# Editing an antibody Fv against a Paracoccaceae carrier domain-containing protein

Target sequence: MTTADEIEARILDLLSAKVKSETAVTRETNIVADTGLDSVSVMDFVLELEDEFDINIPLDRIAEVKTVADLAKAVQDLGKTS

Starting Fv: VH: EVQLQQSGPELVKPGASVKMSCKASGYPIFLKAINWVKQSHGKSLEWIGRIDMEDGEAFYNQKFKGKATLTVDKSSRTAHMELRSLTSADSALYFCVRKHNTRRKFNYYWGQGTTVTVSS VL: DILLTQSPAILSVSPGERVSFSCRASQSVSNYLHWYQQRTNGSPRLVIKYASQLNSGIPSRFSGSGSGTDFTLSINSVESEDIADYYCQQDLDIPLTFGGGTKLEIK

The predicted pose of the binder on its target:
């Protein structure tokens, strides 16, 4: 399993824990539009990702993210830069 | 949780070199930098240096330049430290150490240590 | 290099007593001062971070105070499991430096 696959799988696990059980999440899921999470819950999820991957996600990068796949790409990029 | 597993004890002769390893397993996926610390007899702790696991850039304590060489193998998530021209002063416990620093969490994670004994 | 001087070298106390460990820096490290516990045959573990913040999983009897050059680690009611060596460490500047350690003994 590639690093990108591991990142995406972990993001899906963490997101699934935040949403209602009837909400299916995939790499195409829009984190705001498709999940019903309010802004506090979205930020809590993002902070959990930062702790999980030992990264700091700039607010302007968070604003650009729509889907799980977008977020996985951002996490991968930030993990590789100093 | 990231676990740092260090290589086993080394018994070596004066003048030789030794290379030890520090392997990361578990989470997080990104290892960042690995620091190395010497603990001498009588408990003294000295920072040797650190190495970035992505690009291999290393920073050394001036005291250890010429003694220690830090390298990485990022595909295996393993950092190495080589000590050269060993003397009895190099007999010590050597730790690898990783800093975790996000806006909500801060910790230093230590390996179990590698004992180097230089016998004359 | 920033020199950290710990005192005393040995603290010998009875169970239940309050104990304090001192660390003095040769120049200001602001709050970039951390405290470690190292039990016999163990690796150091972080107990206090940023001078005064209790690390996750550390009993609340541990506390830290100070800033700049003078720092204190305290245990308000010592237990037998607290027998260990204690070190301060600064990470304001490289080289990272450690104090010489204080050994806690229980009489």

The site on this carrier domain-containing protein had an acidic stretch, including Glu50, Asp51 and Asp54, beside a hydrophobic patch around Ile7, Phe53 and Val75. VH CDR-H3 faced the acidic stretch, and CDR-H1 faced the patch. Binder residues are marked VH or VL and numbered sequentially along each chain; unmarked residues belong to the target.

All structures and binding effects were computed, and none was tested experimentally. Each mutant was made from and compared with the baseline, the best design up to that point.

## VH T102K

For VH T102K, the prediction was a large loss of affinity. VH Thr102 had hydrogen-bonded to Asp51 and rested against Asp54, whereas the mutant could not be placed reliably on the target. Lysine complemented the local charge, but was probably too long for this spot. The edit was dropped.

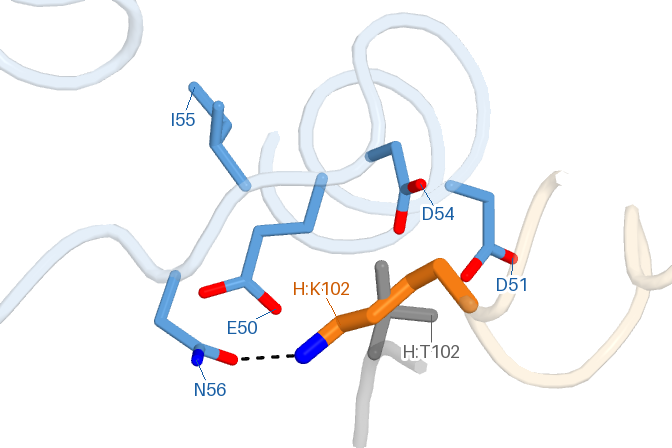
VH T102K near Glu50, Asp51 and Asp54, with the old side chain gray, the new one orange and target residues blue. Each close-up shows one of several predicted models, with close polar atoms joined by dashes; the description keeps to bonds found in a majority of the models.

## VH Y27N, F30L and R103Y

The VH Y27N, F30L and R103Y mutant was likely a far looser binder than the baseline, and its position was uncertain. VH Tyr27 had been peripheral, but VH Phe30 had covered the hydrophobic patch and VH Arg103 had formed a salt bridge with Glu50. Shrinking the one or neutralizing the other could explain the result. No edit was kept.

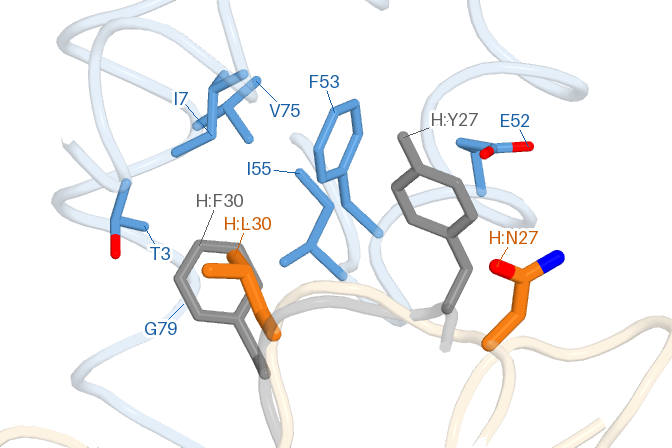
VH F30L and Y27N with Ile7, Glu52, Phe53 and Val75.

## VH F30W, N101Y and T102S

If tested, VH F30W, N101Y and T102S together should come out far ahead of the baseline. VH Trp30 stayed against Ile7, Phe53 and Gly79, reached Thr2 and hydrogen-bonded to the Phe53 backbone. VH Tyr101 retained the backbone hydrogen bond to Asp54 and added contact with Ile55. VH Ser102 kept the bond to Asp51 and bonded to Asp54 through its backbone.

Nearby, VH His100 and VH Arg103 gained hydrogen bonds to Asp54 and Asn56 respectively, while VH Pro28 lost its contacts. Larger rings and a richer polar network plausibly helped, though no single edit could be credited. This mutant became the baseline.

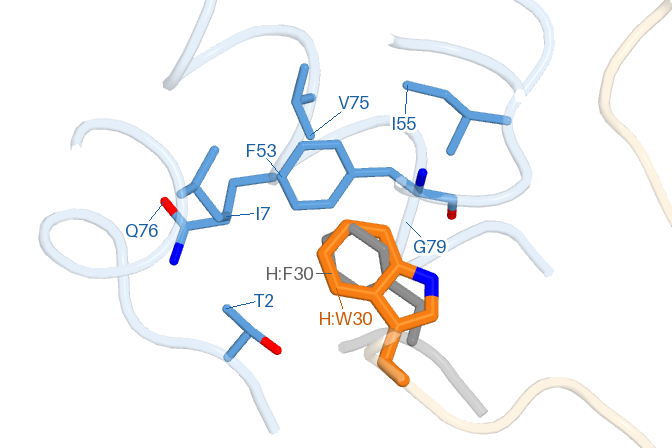
VH F30W with Thr2, Ile7, Phe53 and Gly79.

## VH H100K and Y101T

When VH H100K and Y101T were introduced, the predicted complex was about as tight as before. VH Lys100 still touched Asp54 but lacked the histidine's hydrogen bond. VH Thr101 preserved both the backbone bond to Asp54 and the contact with Ile55, suggesting that a ring was not essential there. The baseline stood.

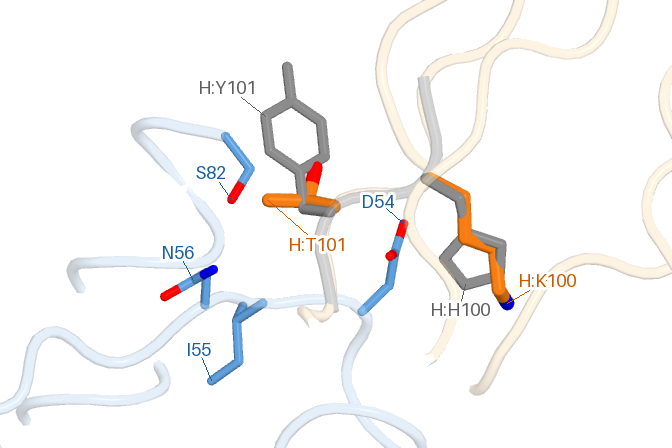
VH Y101T and H100K with Asp54, Ile55, Asn56 and Ser82.

## VH I29Y, K99Y and Y101F

Against the target, the VH I29Y, K99Y and Y101F mutant was predicted to perform worse than the baseline. VH Tyr29 added a hydrogen bond to Glu52, VH Tyr99 only grazed Asp54 as the lysine had, and VH Phe101 kept the tyrosine's contacts while reaching Ser82. VH Trp30 lost touch with Thr2, but the contacts offered no clear explanation. The edits were discarded.

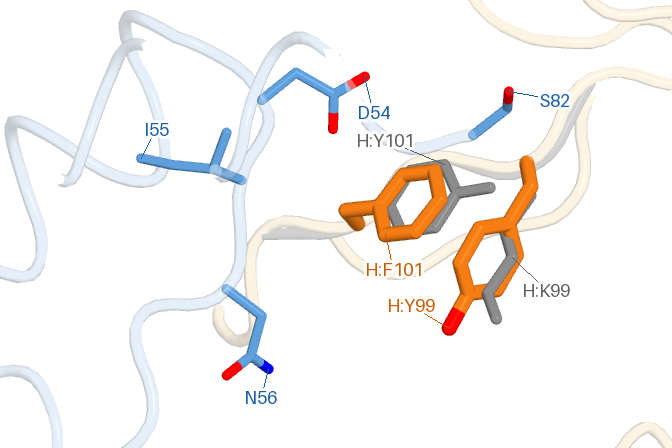
VH Y101F and K99Y with Asp54, Ile55, Asn56 and Ser82.

## VH Y101K, S102D and R103K

VH Y101K, S102D and R103K brought a large predicted loss of affinity, with no dependable binding geometry. Aspartate at VH 102 would put a negative charge where a hydroxyl had bonded to Asp51. Lysine at VH 103 would struggle to reproduce arginine's bonds to Glu50, Asn56 and the Ile57 backbone. Either might have contributed, and none of the edits was retained.

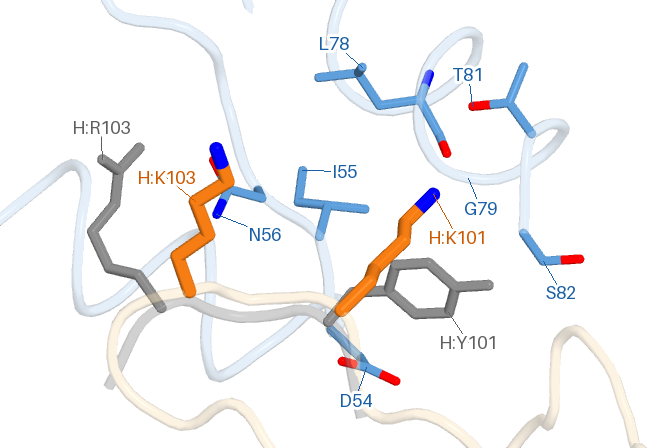
VH R103K and Y101K laid onto the earlier design's pose, with Asp54, Ile55, Asn56 and Ser82.

## VH S102G

The VH S102G mutant was likely looser than the baseline. Glycine made a backbone-to-backbone hydrogen bond with Ile55, but gave up serine's contacts with Glu50, Asp51 and Asp54. VH Arg103 also lost its bond to Asn56. Smallness alone therefore seemed insufficient, and the hydroxyl probably mattered. Serine stayed.

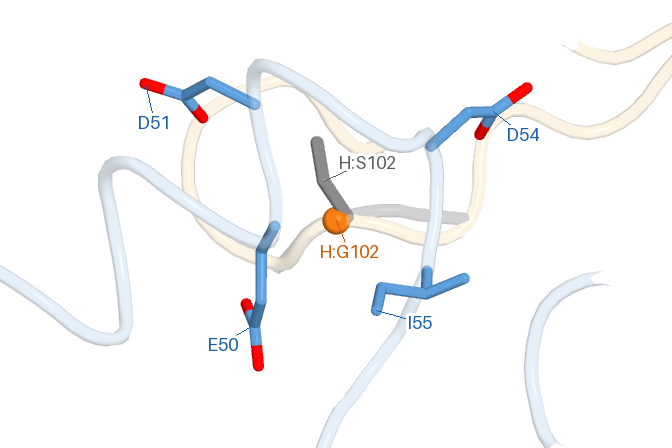
VH S102G with Glu50, Asp51, Asp54 and Ile55.

## VH P28R and VL P95Q

VH P28R with VL P95Q was expected to come out ahead of the baseline. Neither proline had held a steady target contact. VH Arg28 just brushed Glu52, while VL Gln95, in CDR-L3, made no lasting contact. Extra positive charge near the acidic stretch or freer loop backbones might have helped, but the contacts did not settle it. Both edits entered the baseline.

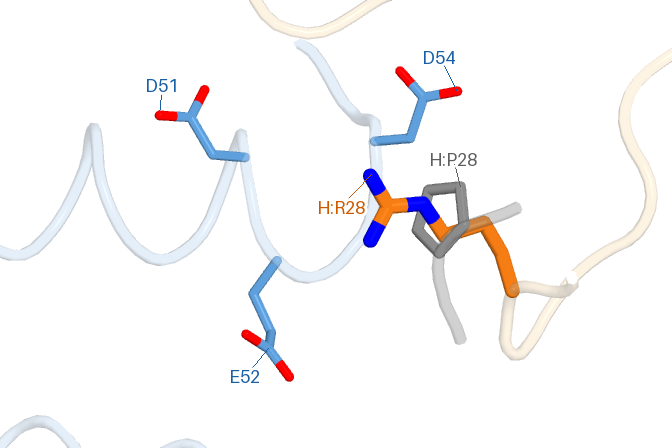
VH P28R with Asp51, Glu52 and Asp54.

## VH W30Y and D52E

With VH W30Y and D52E introduced, the modeled complex was weaker. VH Tyr30 kept Ile7, Phe53 and Gly79 and reached Thr3, but lost tryptophan's contacts with Val75 and Gln76. In CDR-H2, VH Glu52 only skimmed Lys80, like the aspartate before it. Poorer coverage of the patch seemed the likelier cause. Neither edit was kept.

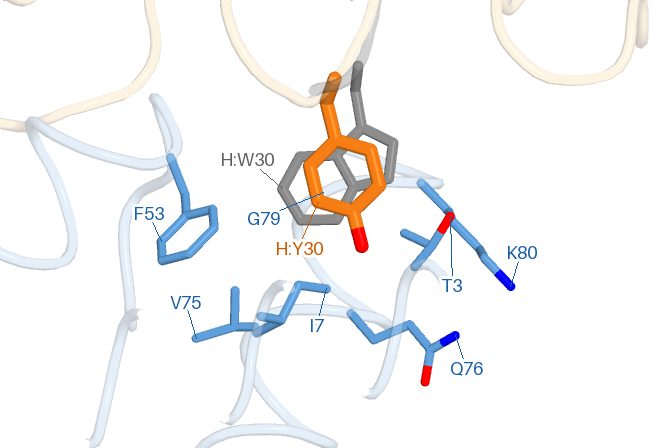
VH W30Y with Thr3, Ile7, Phe53, Val75 and Gln76.

## VH R103L

The VH R103L mutant was predicted to perform far worse than the baseline. VH Arg103 had lain against Leu47, formed a salt bridge with Glu50 and hydrogen-bonded to Asn56 and the Ile57 backbone. Leucine, shorter and uncharged, made only glancing contacts. The position apparently needed arginine's reach and polar tip, so arginine remained.

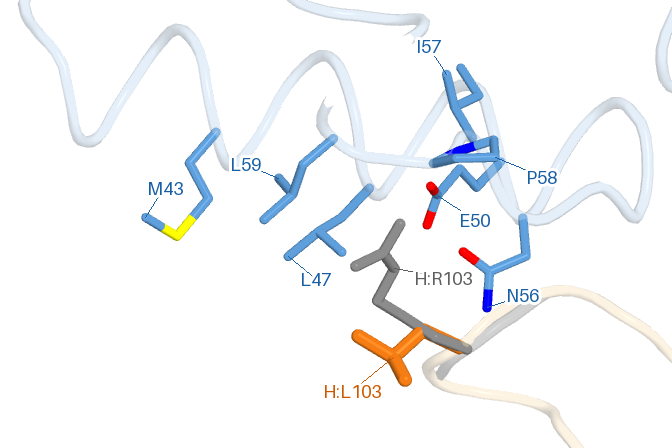
VH R103L with Leu47, Glu50, Asn56 and Ile57.

## VH S102E

For VH S102E, the computed outcome was a large loss of affinity. Serine had sat against Glu50 and bonded to Asp51 and Asp54; the glutamate mutant had no trustworthy placement. A longer, negative side chain probably both crowded and repelled these carboxylates. The edit was rejected.

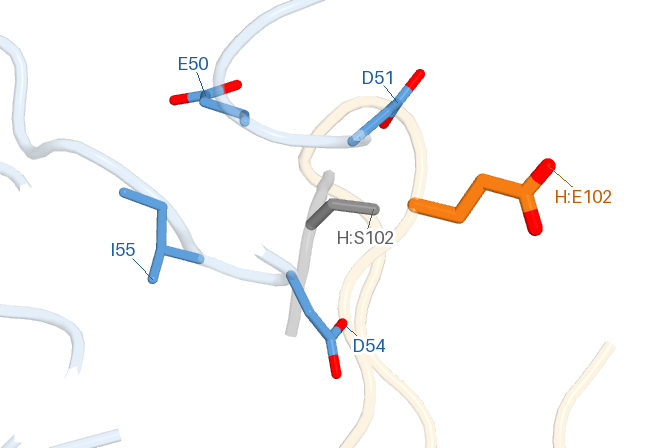
VH S102E with Glu50, Asp51, Asp54 and Ile55.

## VH Y101T and S102H

The VH Y101T and S102H mutant was likely far looser than the baseline, and its contacts could not be assigned with confidence. VH Thr101 had been tolerated alongside VH H100K, so suspicion fell on VH His102, whose ring may not have fitted where serine met Asp51. The baseline was unchanged.

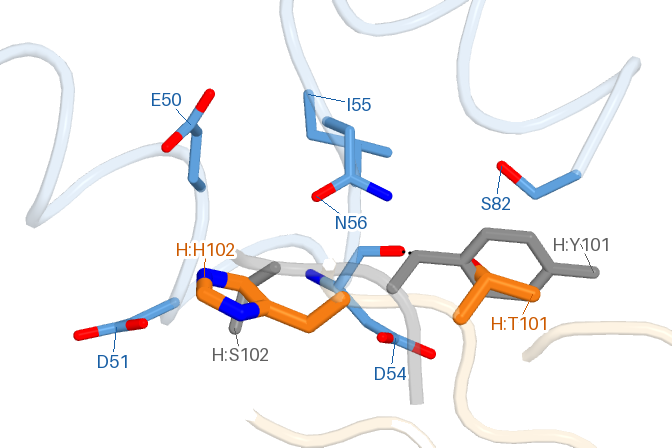
VH S102H and Y101T with Glu50, Asp51, Asp54 and Ile55.

## VH W30H, Y101K and K105M

If tested, VH W30H, Y101K and K105M should fall behind the baseline. VH His30 hydrogen-bonded to Thr2 but lost all of tryptophan's contact with the hydrophobic patch. VH Lys101 kept Asp54 and Ile55 and bonded to the Thr81 backbone. VH Met105 still touched Asp51, though without a complementary charge. Uncovering the patch was a plausible cause, but was not isolated. The edits were dropped.

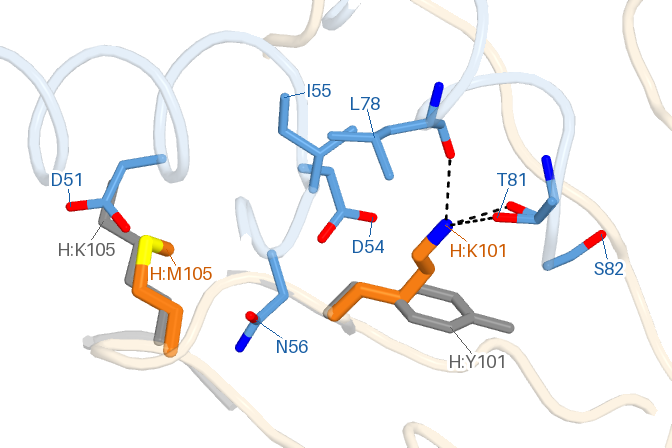
VH Y101K and K105M with Asp51, Asp54, Ile55 and Thr81.

## VH K99G, S102Y and K105R

When VH K99G, S102Y and K105R were introduced, the predicted complex was far weaker and its arrangement uncertain. VH Lys99 had scarcely reached Asp54, and arginine at VH 105 preserved the charge that had faced Asp51. The bulky VH Tyr102 was the leading suspect, although glycine could also have loosened the loop. None was carried forward.

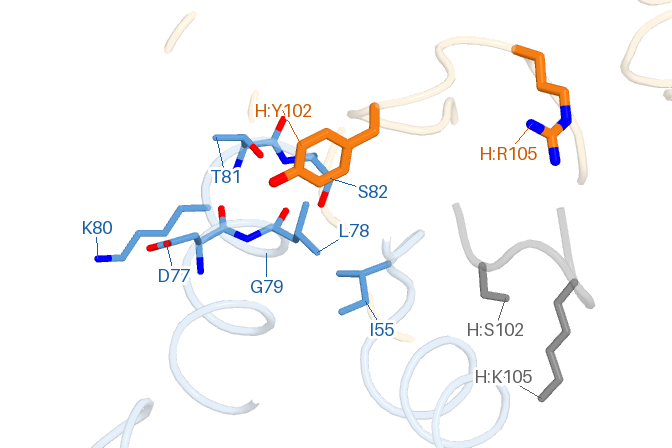
VH S102Y and K105R laid onto the earlier design's pose, with Ile55, Lys80, Thr81 and Ser82.

## VH I29W

The VH I29W mutant was predicted to perform better than the baseline. VH Ile29 had touched only Phe53. Tryptophan extended across Glu6, Ile7 and Arg10 as well, and hydrogen-bonded to both the side chain and backbone of Glu52. Its broad ring and ability to donate a hydrogen bond apparently suited this partly polar edge of the patch. It joined the baseline.

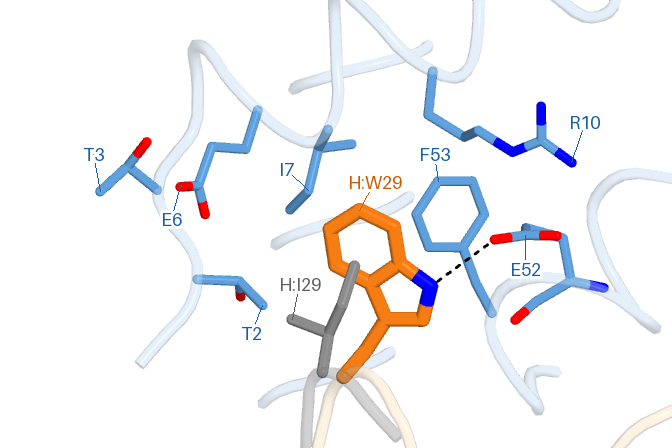
VH I29W with Glu6, Ile7, Arg10, Glu52 and Phe53.

## VH W29R, W30Y and S102Y

VH W29R, W30Y and S102Y gave a large predicted loss of affinity and no reliable placement. They removed both tryptophans from the surface around Ile7 and Phe53 and put a ring where serine had bonded to Asp51. Both parts of the interface may have suffered, and the edits were discarded.

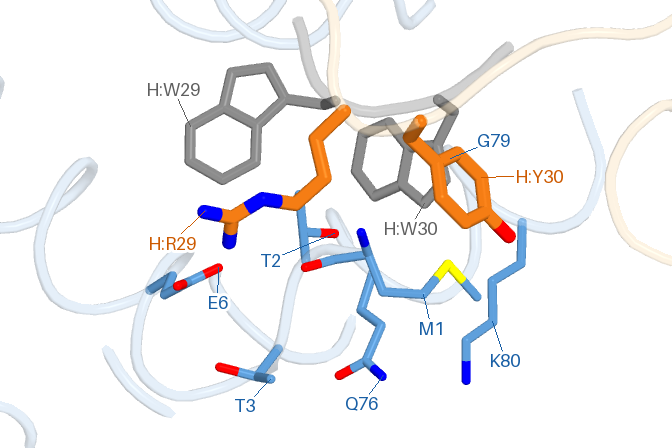
VH W30Y and W29R laid onto the earlier design's pose, with Thr2, Glu6, Gln76 and Gly79.

## The final design

The best design carried VH P28R, I29W, F30W, N101Y and T102S, plus VL P95Q. It was predicted to bind far better than the starting Fv, with a confidently modeled interface.

Final Fv: VH: EVQLQQSGPELVKPGASVKMSCKASGYRWWLKAINWVKQSHGKSLEWIGRIDMEDGEAFYNQKFKGKATLTVDKSSRTAHMELRSLTSADSALYFCVRKHYSRRKFNYYWGQGTTVTVSS VL: DILLTQSPAILSVSPGERVSFSCRASQSVSNYLHWYQQRTNGSPRLVIKYASQLNSGIPSRFSGSGSGTDFTLSINSVESEDIADYYCQQDLDIQLTFGGGTKLEIK

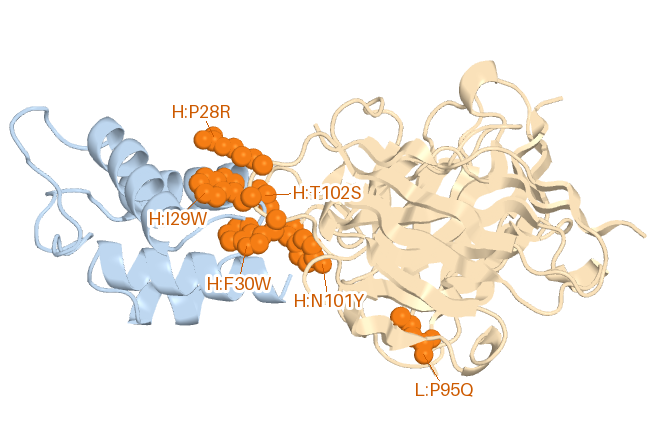
The whole final complex, with the target pale blue, the binder pale orange and side chains that differ from the start as orange spheres.

## What this target wants

The predictions favored large aromatic side chains over Ile7 and Phe53. Tryptophan at VH 29 helped on its own; the support for tryptophan at VH 30 came from combined edits. VH Arg28 ultimately formed a salt bridge with Glu52, though it also lay near the like-charged Arg10.

At the acidic stretch, they favored a small hydroxyl side chain, serine or threonine, at VH 102 for Asp51, and arginine at VH 103 for Glu50. VH Arg98 and VH Arg104 made salt bridges with Asp54 and Asp51 respectively, but were never varied. VH 101 appeared more permissive, probably because its bond to Asp54 used the backbone.

The predictions argued against glycine or bulky or charged residues at VH 102, against replacing VH Arg103, and, less firmly, against smaller side chains at VH 30. Even on this acidic surface, positive charge seemed useful only where the side chain fitted.